An arginine on a helix, flanked by a glutamate and a methionine, offers a binder both a positive charge and a long stem to pack against. It belongs to the target, a VapC family toxin from a type II toxin-antitoxin system of Actinomycetes, and the binder is an antibody Fv. All structures and outcomes here come from computation, not experiment.

Target: MSSVLLDTHVVLWLATSPERVPPNLTASLTKAEHLFVSPVSAFELAQKARFGRLPQAEAVLARWGELLERMIATELPLTGSEMLHAGSLRWEHRDPFDRLIVAQAQLFGLTVATKDEAIRGFGAVSCEAWE

Starting design: VH: EVQLVESGGGLVKPGGSLKLSCAASGFTFSVYAMSWVRQTPEKRLEWVAMIRYPGGKQYYPDSVKGRFTISRDNAKNTLYLQMSSLRSEDTAMYYCARILPLGEIFYWGQGTLVTVSS VL: DIQMTQSPASQSASLGESVTITCLASQTEFFLYAWYQQKPGKSPQLLIYAFYVLEDGVPSRFSGSGSGTKFSFKISSLQAEDFVSYYCQQDWFFLSTFGGGTKLEIK

Backbone model:
């Protein structure tokens, strides 16, 4: 029985451009036992929107809570121990958002839905097939 | 194997009340959002209530807000719809539905008929 | 408010023919599209979800397509059991919206 943590771009694409999520992945997500979203994704979207790099994210951020409710998704807590775990990962990848996603997936025993090849190649978490 | 069986429908006068039940089996009821959807005599489908798992949060369209209450008993695998202040336009077949993650895909029960008539 | 316009409301066709049913949404923001079949006296049954993914057990003669505000449902090589009613669905922030339905009748 699989519970899935959605990476930031999956949350964004489901909300704004769902055709960018592969159909078989969307089907797997609708059959998952639970969907989870990290507060890390809200931070990443807010930061990128502020820098002008993701203007479509502003609408998602304005209705963040409504989006998660509509998706029947649960927002994970974020603790200092999770932050310490993310910072301590034996992984050369420096992106702090990706490290936090992986850390939370490990600590909560979740499969990750992501296109990110660094996360998929790390091998520390299971990932949903991107197809 | 997934089954949703509604009951409690019947004939009621305007202003009256009814409580519908939906017995669920073949899946882990407590981890799914659930909904009531009705089909009017004109065959139109209308959502009327949704409740999250494990419970607590409930949502309604304006047409029934304040008159209908959705609830669930996870120990009994049962979904409820308490209807009050019934109107003739509430006449419909009422379906219990399981909502999949992402919130838009419904698996439907068998339906129970509610008729609101003088 | 999102409005769904499903067309046609009814259509006649012969066995073996193909038909296409269309749903048009008044706007698009965030949506998964679904199609349901309803046989007389029965509840709706899911056929297609996630735009064009077939539910388990649904024959390959059923297909979905579309993007944005317009999406289509096609039945190829109509069988006798296909002459029933069909509904599209789109959802937006707890405002689940169904198309008005299409009744498919044998010619």
């Amino acid at each position: 029985m699989s519970s899935v943590l959605l990476d930031t771009h999956v949350v964004l694409w489901l909300a704004t451009s769902p055709e960018r999520v592969p159909p078989n992945l969307t089907a797997s997500l609708t059959k998952a036992e639970h969907l989870f979203v990290s507060p890390v994704s809200a931070f990443e979207l807010a930061q990128k929107a502020r820098f002008g790099r993701l203007p479509q994210a502003e609408a998602v951020l304005a209705r963040w809570g409504e989006l998660l409710e509509r998706m029947i998704a649960t927002e994970l807590p974020l603790t200092g121990s999770e932050m310490l775990h993310a910072g301590s990962l034996r992984w050369e990848h420096r992106d702090p958002f990706d490290r936090l996603i992986v850390a939370q997936a490990q600590l909560f025993g979740l499969t990750v839905a992501t296109k990110d090849e660094a996360i998929r190649g790390f091998g520390a978490v299971s990932c949903e097939a991107w197809e | 194997e997934v089954q949703l069986v509604e009951s409690g429908g019947g004939l009621v006068k305007p202003g009256g009340s009814l409580k519908l039940s939906c017995a669920a089996s073949g899946f882990t009821f407590s981890v799914y959002a659930m909904s009531w959807v009705r089909q009017t005599p004109e065959k139109r489908l209308e959502w009327v209530a949704m409740i999250r798992y494990p419970g607590g949060k409930q949502y309604y369209p304006d047409s029934v807000k304040g008159r209908f209450t959705i609830s669930r008993d996870n120990a009994k695998n049962t979904l409820y719809l308490q209807m009050s202040s019934l109107r003739s336009e509430d006449t419909a077949m009422y379906y219990c539905a399981r909502i999949l993650p992402l919130g838009e895909i419904f698996y439907w029960g068998q339906g129970t008929l509610v008729t609101v008539s003088s | 408010d999102i409005q769904m316009t499903q067309s046609p409301a009814s259509q006649s066709a012969s066995l073996g023919e193909s038909v296409t049913i269309t749903c048009l949404a008044s706007q698009t923001e965030f949506f998964l599209y679904a199609w349901y079949q309803q046989k007389p006296g029965k509840s709706p049954q899911l056929l297609i979800y996630a735009f064009y993914v077939l539910e388990d057990g649904v024959p390959s003669r059923f297909s979905g397509s579309g993007s944005g505000t317009k999406f289509s449902f096609k039945i190829s090589s109509l069988q006798a059991e296909d002459f029933v009613s069909y509904y599209c669905q789109q959802d937006w922030f707890f405002l689940s919206t169904f198309g008005g339905g299409t009744k498919l009748e044998i010619k």

H: and L: mark the antibody's heavy and light chains, each numbered sequentially. Residues without a prefix belong to the target.

## Step 1: A proline in CDR-H3

H:Pro101 rests against Thr30 and Leu35. What does H:P101F do?

The variant comes out far behind in the prediction, with no reliable placement on the target. Proline's compact, rigid ring probably fits this spot and shapes the loop in a way phenylalanine cannot.

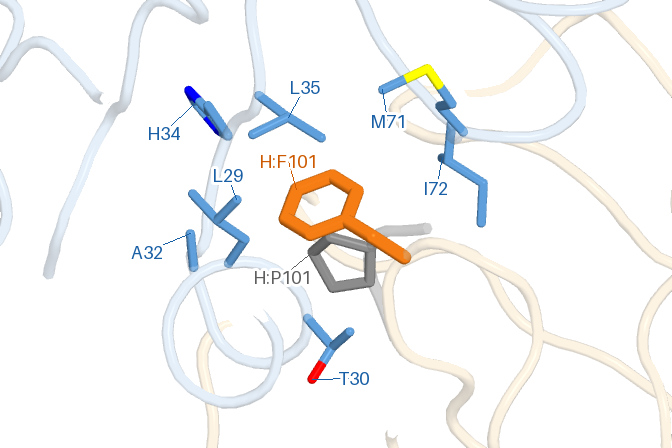
H:P101F near Thr30, Leu35 and Met71, with the old side chain gray, the new one orange and target residues blue. Here and below, any dashes link polar atoms that lie close in one sampled model; the text counts only contacts that most of the models share.

## Step 2: CDR-H2 and CDR-L1

H:Arg52 hydrogen-bonds to the Glu69 and Ala73 backbones, L:Phe30 touches Ala15, Leu67 and Arg70, L:Phe31 touches Arg70, and L:Leu32 meets Thr26. How does H:R52Y + L:F30L + L:F31S + L:L32W fare?

It is predicted to bind more tightly, and all four mutations are kept. H:Tyr52 lies against Glu69 and Arg70, L:Leu30 meets Ala15, Ala59 and Val60, and L:Ser31 grazes Ala15. L:Trp32 packs against Leu14 and hydrogen-bonds to its backbone. The new rings plausibly help by combining broad surfaces with polar groups, though the credit cannot be divided.

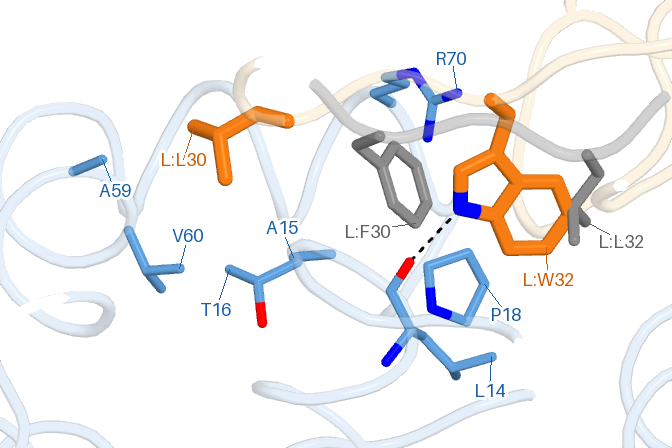
L:F30L and L:L32W with Leu14, Ala15, Ala59, Val60 and Arg70.

## Step 3: Two neighbors of Arg70

H:Tyr52 covers Glu69 and Arg70, while H:Gly103 just brushes Arg70. What follows from H:Y52E + H:G103H?

The predicted effect is strongly negative, and no dependable complex emerges. Glutamate may be repelled by Glu69, or histidine may lack room where glycine sat.

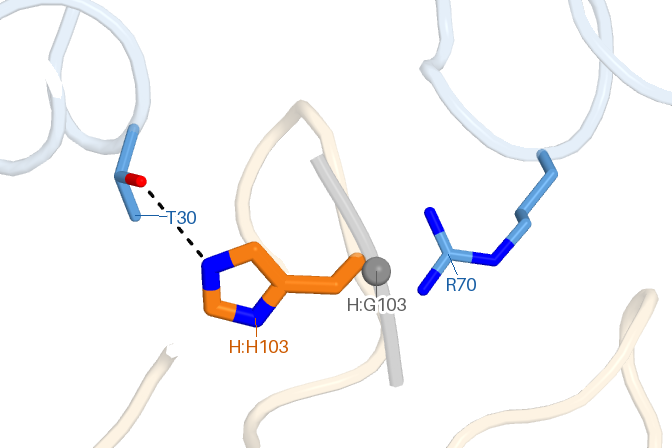
H:G103H with Thr30 and Arg70.

## Step 4: A valine in CDR-L2

L:Val53 sits on Pro23 and Thr26. Does the similarly shaped threonine of L:V53T change anything?

The modelled interaction gets weaker. Threonine keeps Pro23 but loses Thr26. Replacing a methyl with a hydroxyl probably makes a poorer match for this largely nonpolar patch.

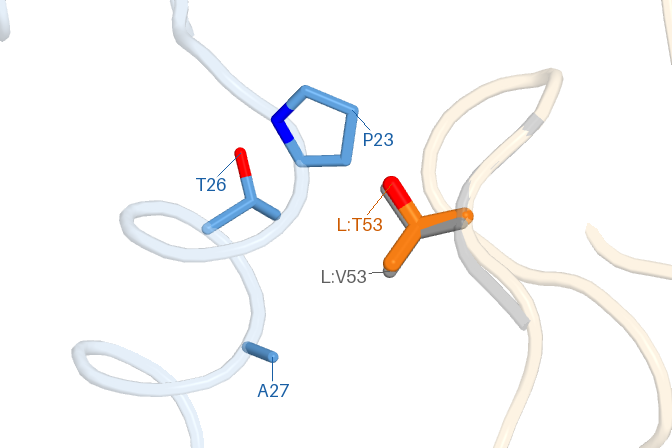
L:V53T with Pro23, Thr26 and Ala27.

## Step 5: CDR-H2 and the edge of CDR-L1

H:Tyr52 lies along Glu69 and Arg70, and L:Glu29 touches Ala59. Where does H:Y52R + L:E29A land?

It comes out behind in the prediction. Arginine regains its bond to the Glu69 backbone and meets Ile72 but leaves Arg70, while L:Ala29 makes no lasting contact. Either lost contact could be responsible.

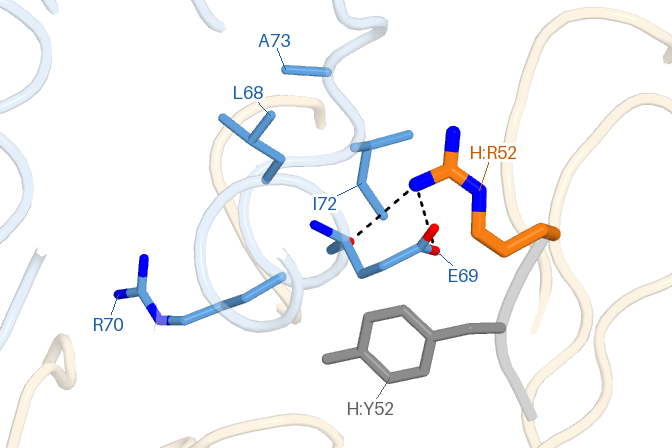
H:Y52R with Glu69, Arg70 and Ile72.

## Step 6: A framework tyrosine

L:Tyr49 leans on Thr30 from outside the CDRs. What happens with L:Y49D?

By the model, the variant is far less likely to bind, and its position on the target is uncertain. Aspartate probably removes a supporting ring and leaves a charge poorly solvated.

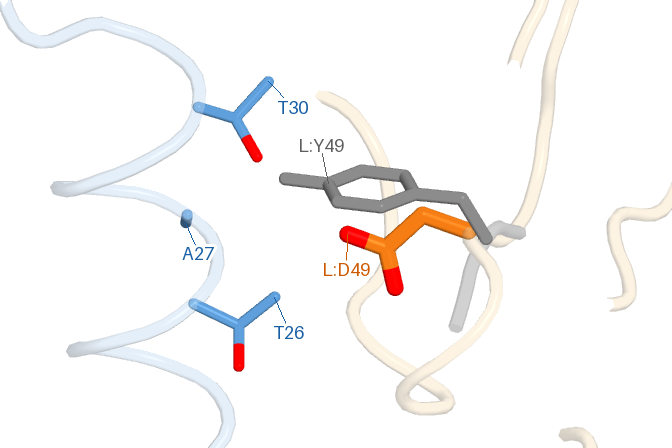
L:Y49D, laid onto the earlier design's pose, with Thr26, Ala27 and Thr30.

## Step 7: CDR-H2 and CDR-L3

H:Tyr53 skims Ile72, L:Trp92 skims Arg63, and L:Phe94 packs against Glu66 and Arg70. What comes of H:Y53L + L:W92G + L:F94D?

The modelled interaction gets stronger, making this the best design so far. L:Asp94 forms a salt bridge with Arg63, although it lies near the like-charged Glu66. The L:Gly92 backbone and H:Tyr52 both hydrogen-bond to Arg70, while H:Leu53 still only skims Ile72. Polar partners for these arginines seem to outweigh the lost aromatic bulk, but no mutation is tested alone.

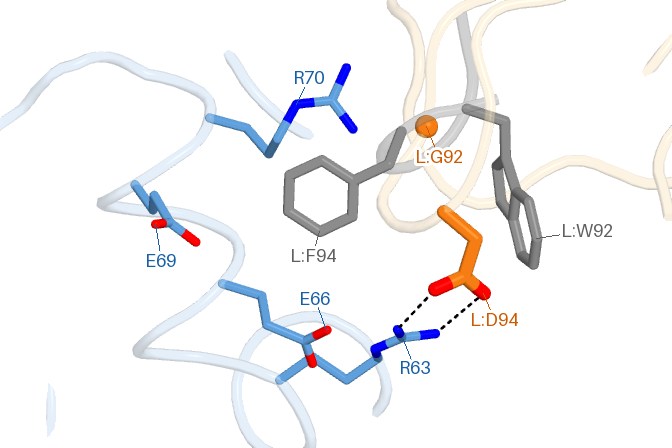
L:F94D and L:W92G with Arg63, Glu66, Glu69 and Arg70.

## Step 8: Beside Pro18

L:Phe51 rests on Pro18. What is the effect of L:F51V?

The variant is predicted to bind more tightly and is carried forward. Valine still reaches Pro18, while L:Ala50 loses its hold there. A small hydrophobic group appears sufficient, but the contacts do not explain the gain.

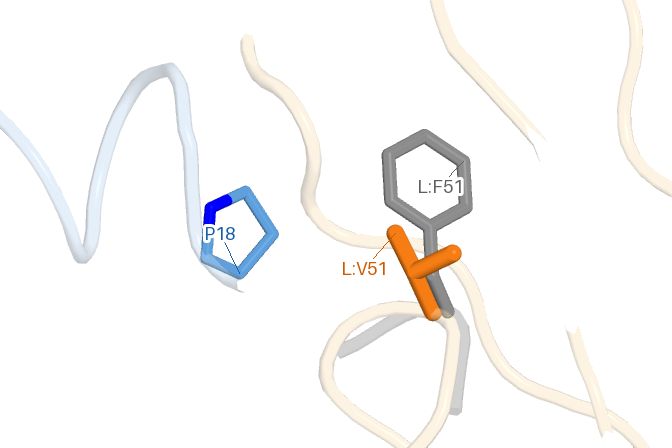
L:F51V with Pro18.

## Step 9: An alanine in CDR-H1

H:Ala33 only grazes Ile72. How does the larger side chain of H:A33H compare?

The prediction is about level, so alanine stays. Histidine packs against Glu69 and Arg70 and bonds to the Glu69 backbone, but H:Tyr59 loses its own hydrogen bond to Glu69. These changes may cancel.

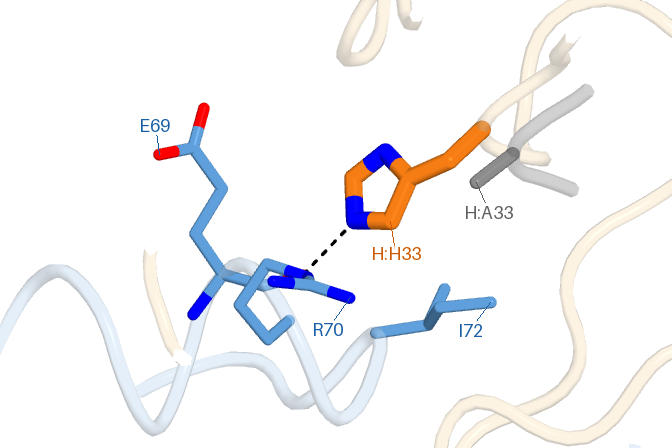
H:A33H with Glu69, Arg70 and Ile72.

## Step 10: Neighbors in CDR-L2

L:Tyr52 hydrogen-bonds to the Pro18 and Val21 backbones and covers Pro18, Glu19 and Pro23. L:Val53 touches Pro23 and Thr26. What does L:Y52N + L:V53T bring?

The pair is predicted to bind more weakly. Asparagine, probably too short, loses the backbone bonds and merely brushes Glu19 and Pro23. Threonine contacts Pro23, Thr26 and Ala27, but it was unfavorable alone, so asparagine's share is unclear.

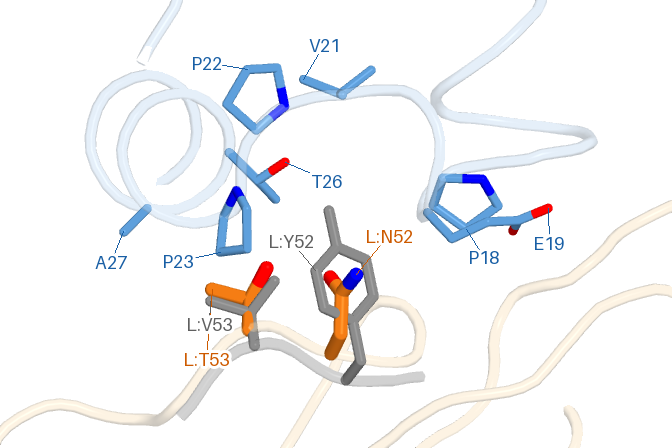
L:Y52N and L:V53T with Pro18, Glu19, Val21, Pro23 and Thr26.

## Step 11: Mutations in combination

H:Ala33 is at Ile72, H:Pro101 at Thr30 and Leu35, and L:Val53 at Pro23 and Thr26. How does H:A33H + H:P101F + L:V53T perform?

It falls far behind in the prediction. Histidine again bonds to Glu69, and threonine makes only light contact. Phenylalanine spreads over Leu14, Leu29, Thr30, Leu35 and Met71, but H:Leu102 loses Leu14 and Thr30. Given step 1, the ring is the main suspect, perhaps because it displaces its neighbor.

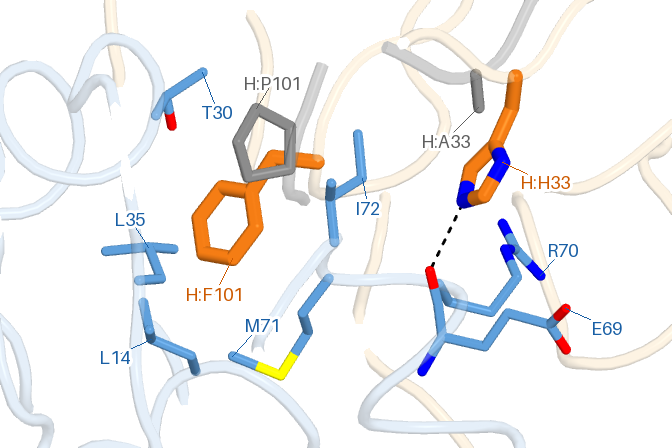
H:P101F and H:A33H with Leu14, Thr30, Leu35, Glu69 and Ile72.

## Step 12: CDR-H1 with CDR-H3

H:Ala33 and H:Ile99 lightly touch Ile72, and H:Pro101 meets Thr30 and Leu35. What about H:A33H + H:I99L + H:P101F?

The modelled interaction gets much weaker. Histidine bonds to the Glu69 and Arg70 backbones, H:Leu99 finds no stable partner, and phenylalanine engages Thr30 and Met71. H:Leu102 again loses Leu14 and Thr30, supporting the idea that the ring disturbs the loop.

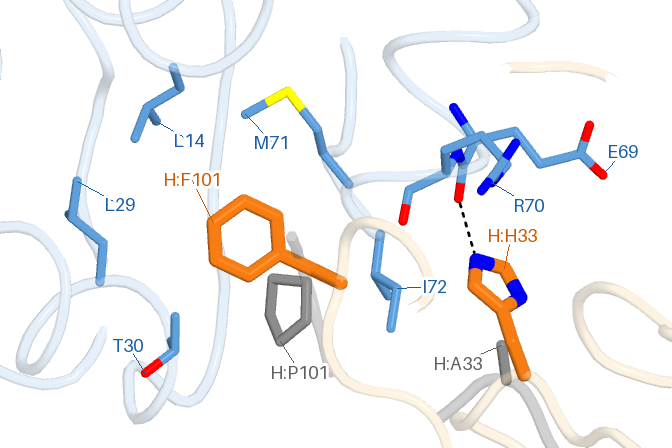
H:P101F and H:A33H with Thr30, Glu69, Arg70 and Met71.

## Step 13: CDR-H2 with CDR-L2

H:Tyr52 lies against Glu69 and hydrogen-bonds to Arg70, while L:Ala50 brushes Pro18 and Thr26. What results from H:Y52K + L:A50V?

The predicted effect is large and negative. Lysine keeps the packing but replaces the hydrogen bond with a positive charge beside Arg70. Repulsion is a likely cause, though valine, now pressed against Pro18 and Thr26, could contribute.

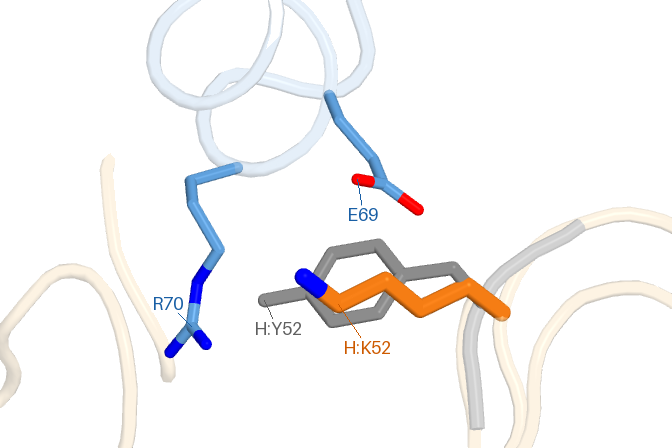
H:Y52K with Glu69 and Arg70.

## Step 14: The rim of CDR-H1

H:Val31 grazes Ile72, and H:Tyr32 has no consistent target contact. Does H:V31S + H:Y32I matter?

The pair comes out ahead in the prediction and becomes the best design so far. Serine brushes His34 and Ile72, and isoleucine stays off the target. H:Ala33 now settles against Ile72, so the benefit may be indirect, but the contacts explain little.

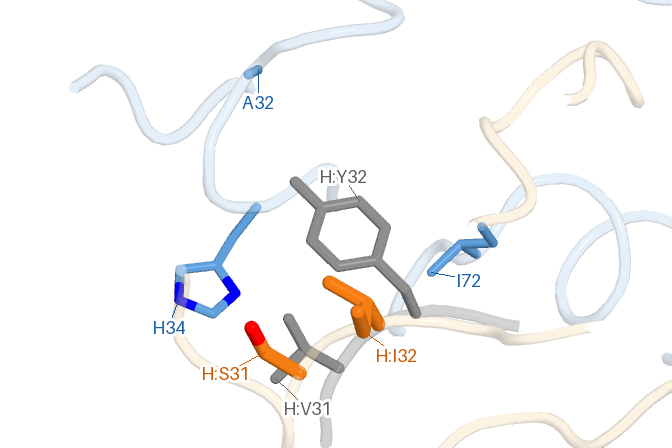
H:V31S and H:Y32I with Ala32, His34 and Ile72.

## Step 15: Across four loops

H:Ser31 skims His34 and Ile72, L:Leu30 touches Ala15, L:Val53 sits on Pro23 and Thr26, and L:Asp94 pairs with Arg63. How does H:S31N + L:L30M + L:V53F + L:D94Y turn out?

By the model, it is much less likely to bind, and the binder shifts on the target. Asparagine meets His34 and phenylalanine covers Pro23, Asn24 and Ala27, but methionine loses Ala15 and tyrosine only grazes Arg70. The missing salt bridge and the added bulk are both plausible causes.

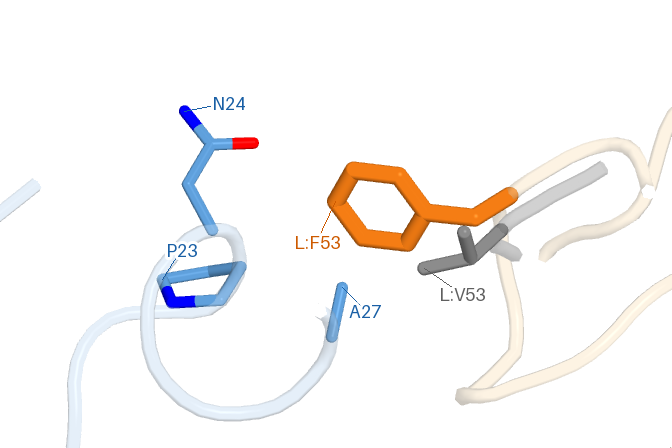
L:V53F, with the old binder laid onto the new pose, near Pro23, Asn24 and Ala27.

## Step 16: Both chains together

H:Gly56 brushes Glu69, and H:Pro101 contacts Thr30, Leu35 and Met71. L:Tyr52 bonds to the Pro18 and Val21 backbones, and L:Phe93 covers Arg63, Glu66 and Leu67. What does H:G56S + H:P101L + L:Y52N + L:F93L do?

It is predicted to bind more weakly. Serine has no lasting contact, H:Leu101 misses Leu35, asparagine loses the backbone bonds, and L:Leu93 trades Leu67 for Arg70. Packing around Ile72 also thins, so the cost may be shared.

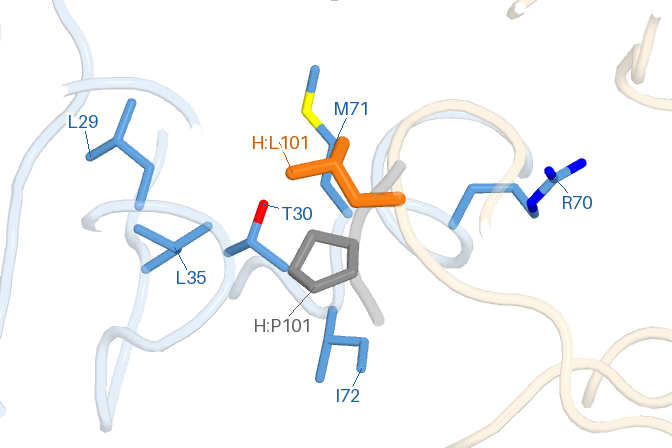
H:P101L with Thr30, Leu35, Met71 and Ile72.

## Step 17: An aspartate in CDR-L2

L:Asp56 forms a salt bridge with Lys31. Does L:D56E make a difference?

Predicted binding is essentially unchanged, and aspartate stays. Glutamate loses the bridge, which seems dispensable, perhaps because L:Glu55 can also pair with Lys31.

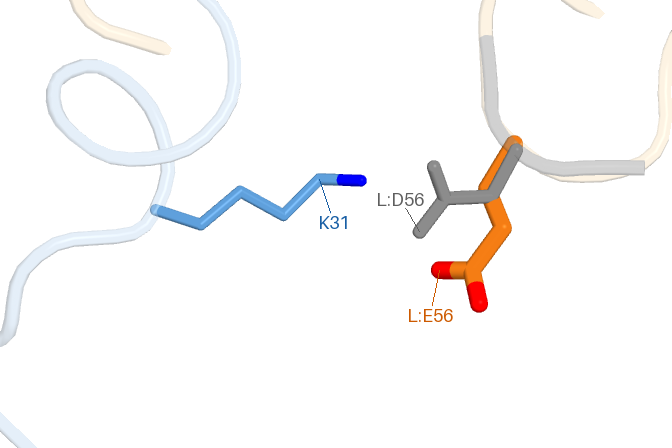
L:D56E with Lys31.

## What the predictions favor

The best design overall is that of step 14, which includes the mutations of steps 2, 7 and 8. It comes out far ahead of the start in the prediction, with a confidently modelled interface.

Final design: VH: EVQLVESGGGLVKPGGSLKLSCAASGFTFSSIAMSWVRQTPEKRLEWVAMIYLPGGKQYYPDSVKGRFTISRDNAKNTLYLQMSSLRSEDTAMYYCARILPLGEIFYWGQGTLVTVSS VL: DIQMTQSPASQSASLGESVTITCLASQTELSWYAWYQQKPGKSPQLLIYAVYVLEDGVPSRFSGSGSGTKFSFKISSLQAEDFVSYYCQQDGFDLSTFGGGTKLEIK

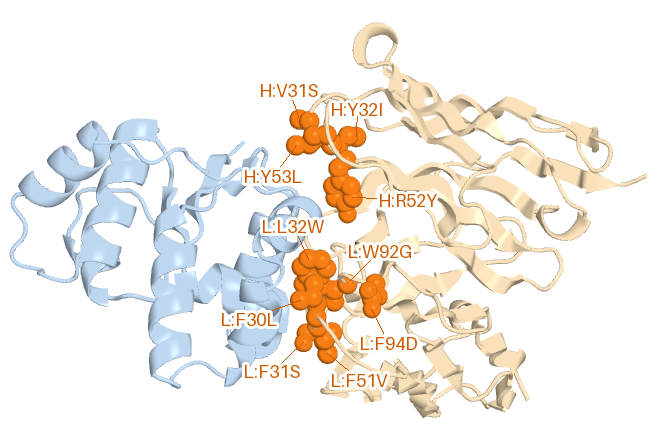
The final complex, with the target pale blue, the binder pale orange and side chains that differ from the start as orange spheres.

Around Glu69 and Arg70, the predictions favor uncharged partners: an aromatic ring at H:52, a hydrogen bond from H:Tyr59 to Glu69, and one from the L:Gly92 backbone to Arg70. Nearby, Arg63 pairs with an acid at L:94, and L:Phe93 covers Leu67.

The surface formed by Leu14, Thr30, Leu35 and Met71 suits compact H:Pro101 beside hydrophobic H:Leu102, with L:Trp32 bonding to the Leu14 backbone. The stretch from Pro18 to Thr26 favors a tyrosine at L:52, long enough to reach the target backbone, between small nonpolar side chains at L:51 and L:53.

The predictions argue against phenylalanine at H:101, aspartate at L:49 and threonine at L:53. Charged residues at H:52 and asparagine at L:52 also look unfavorable, though they were tried only alongside other mutations. Added contacts are best avoided when they cost a neighboring residue its grip on the target.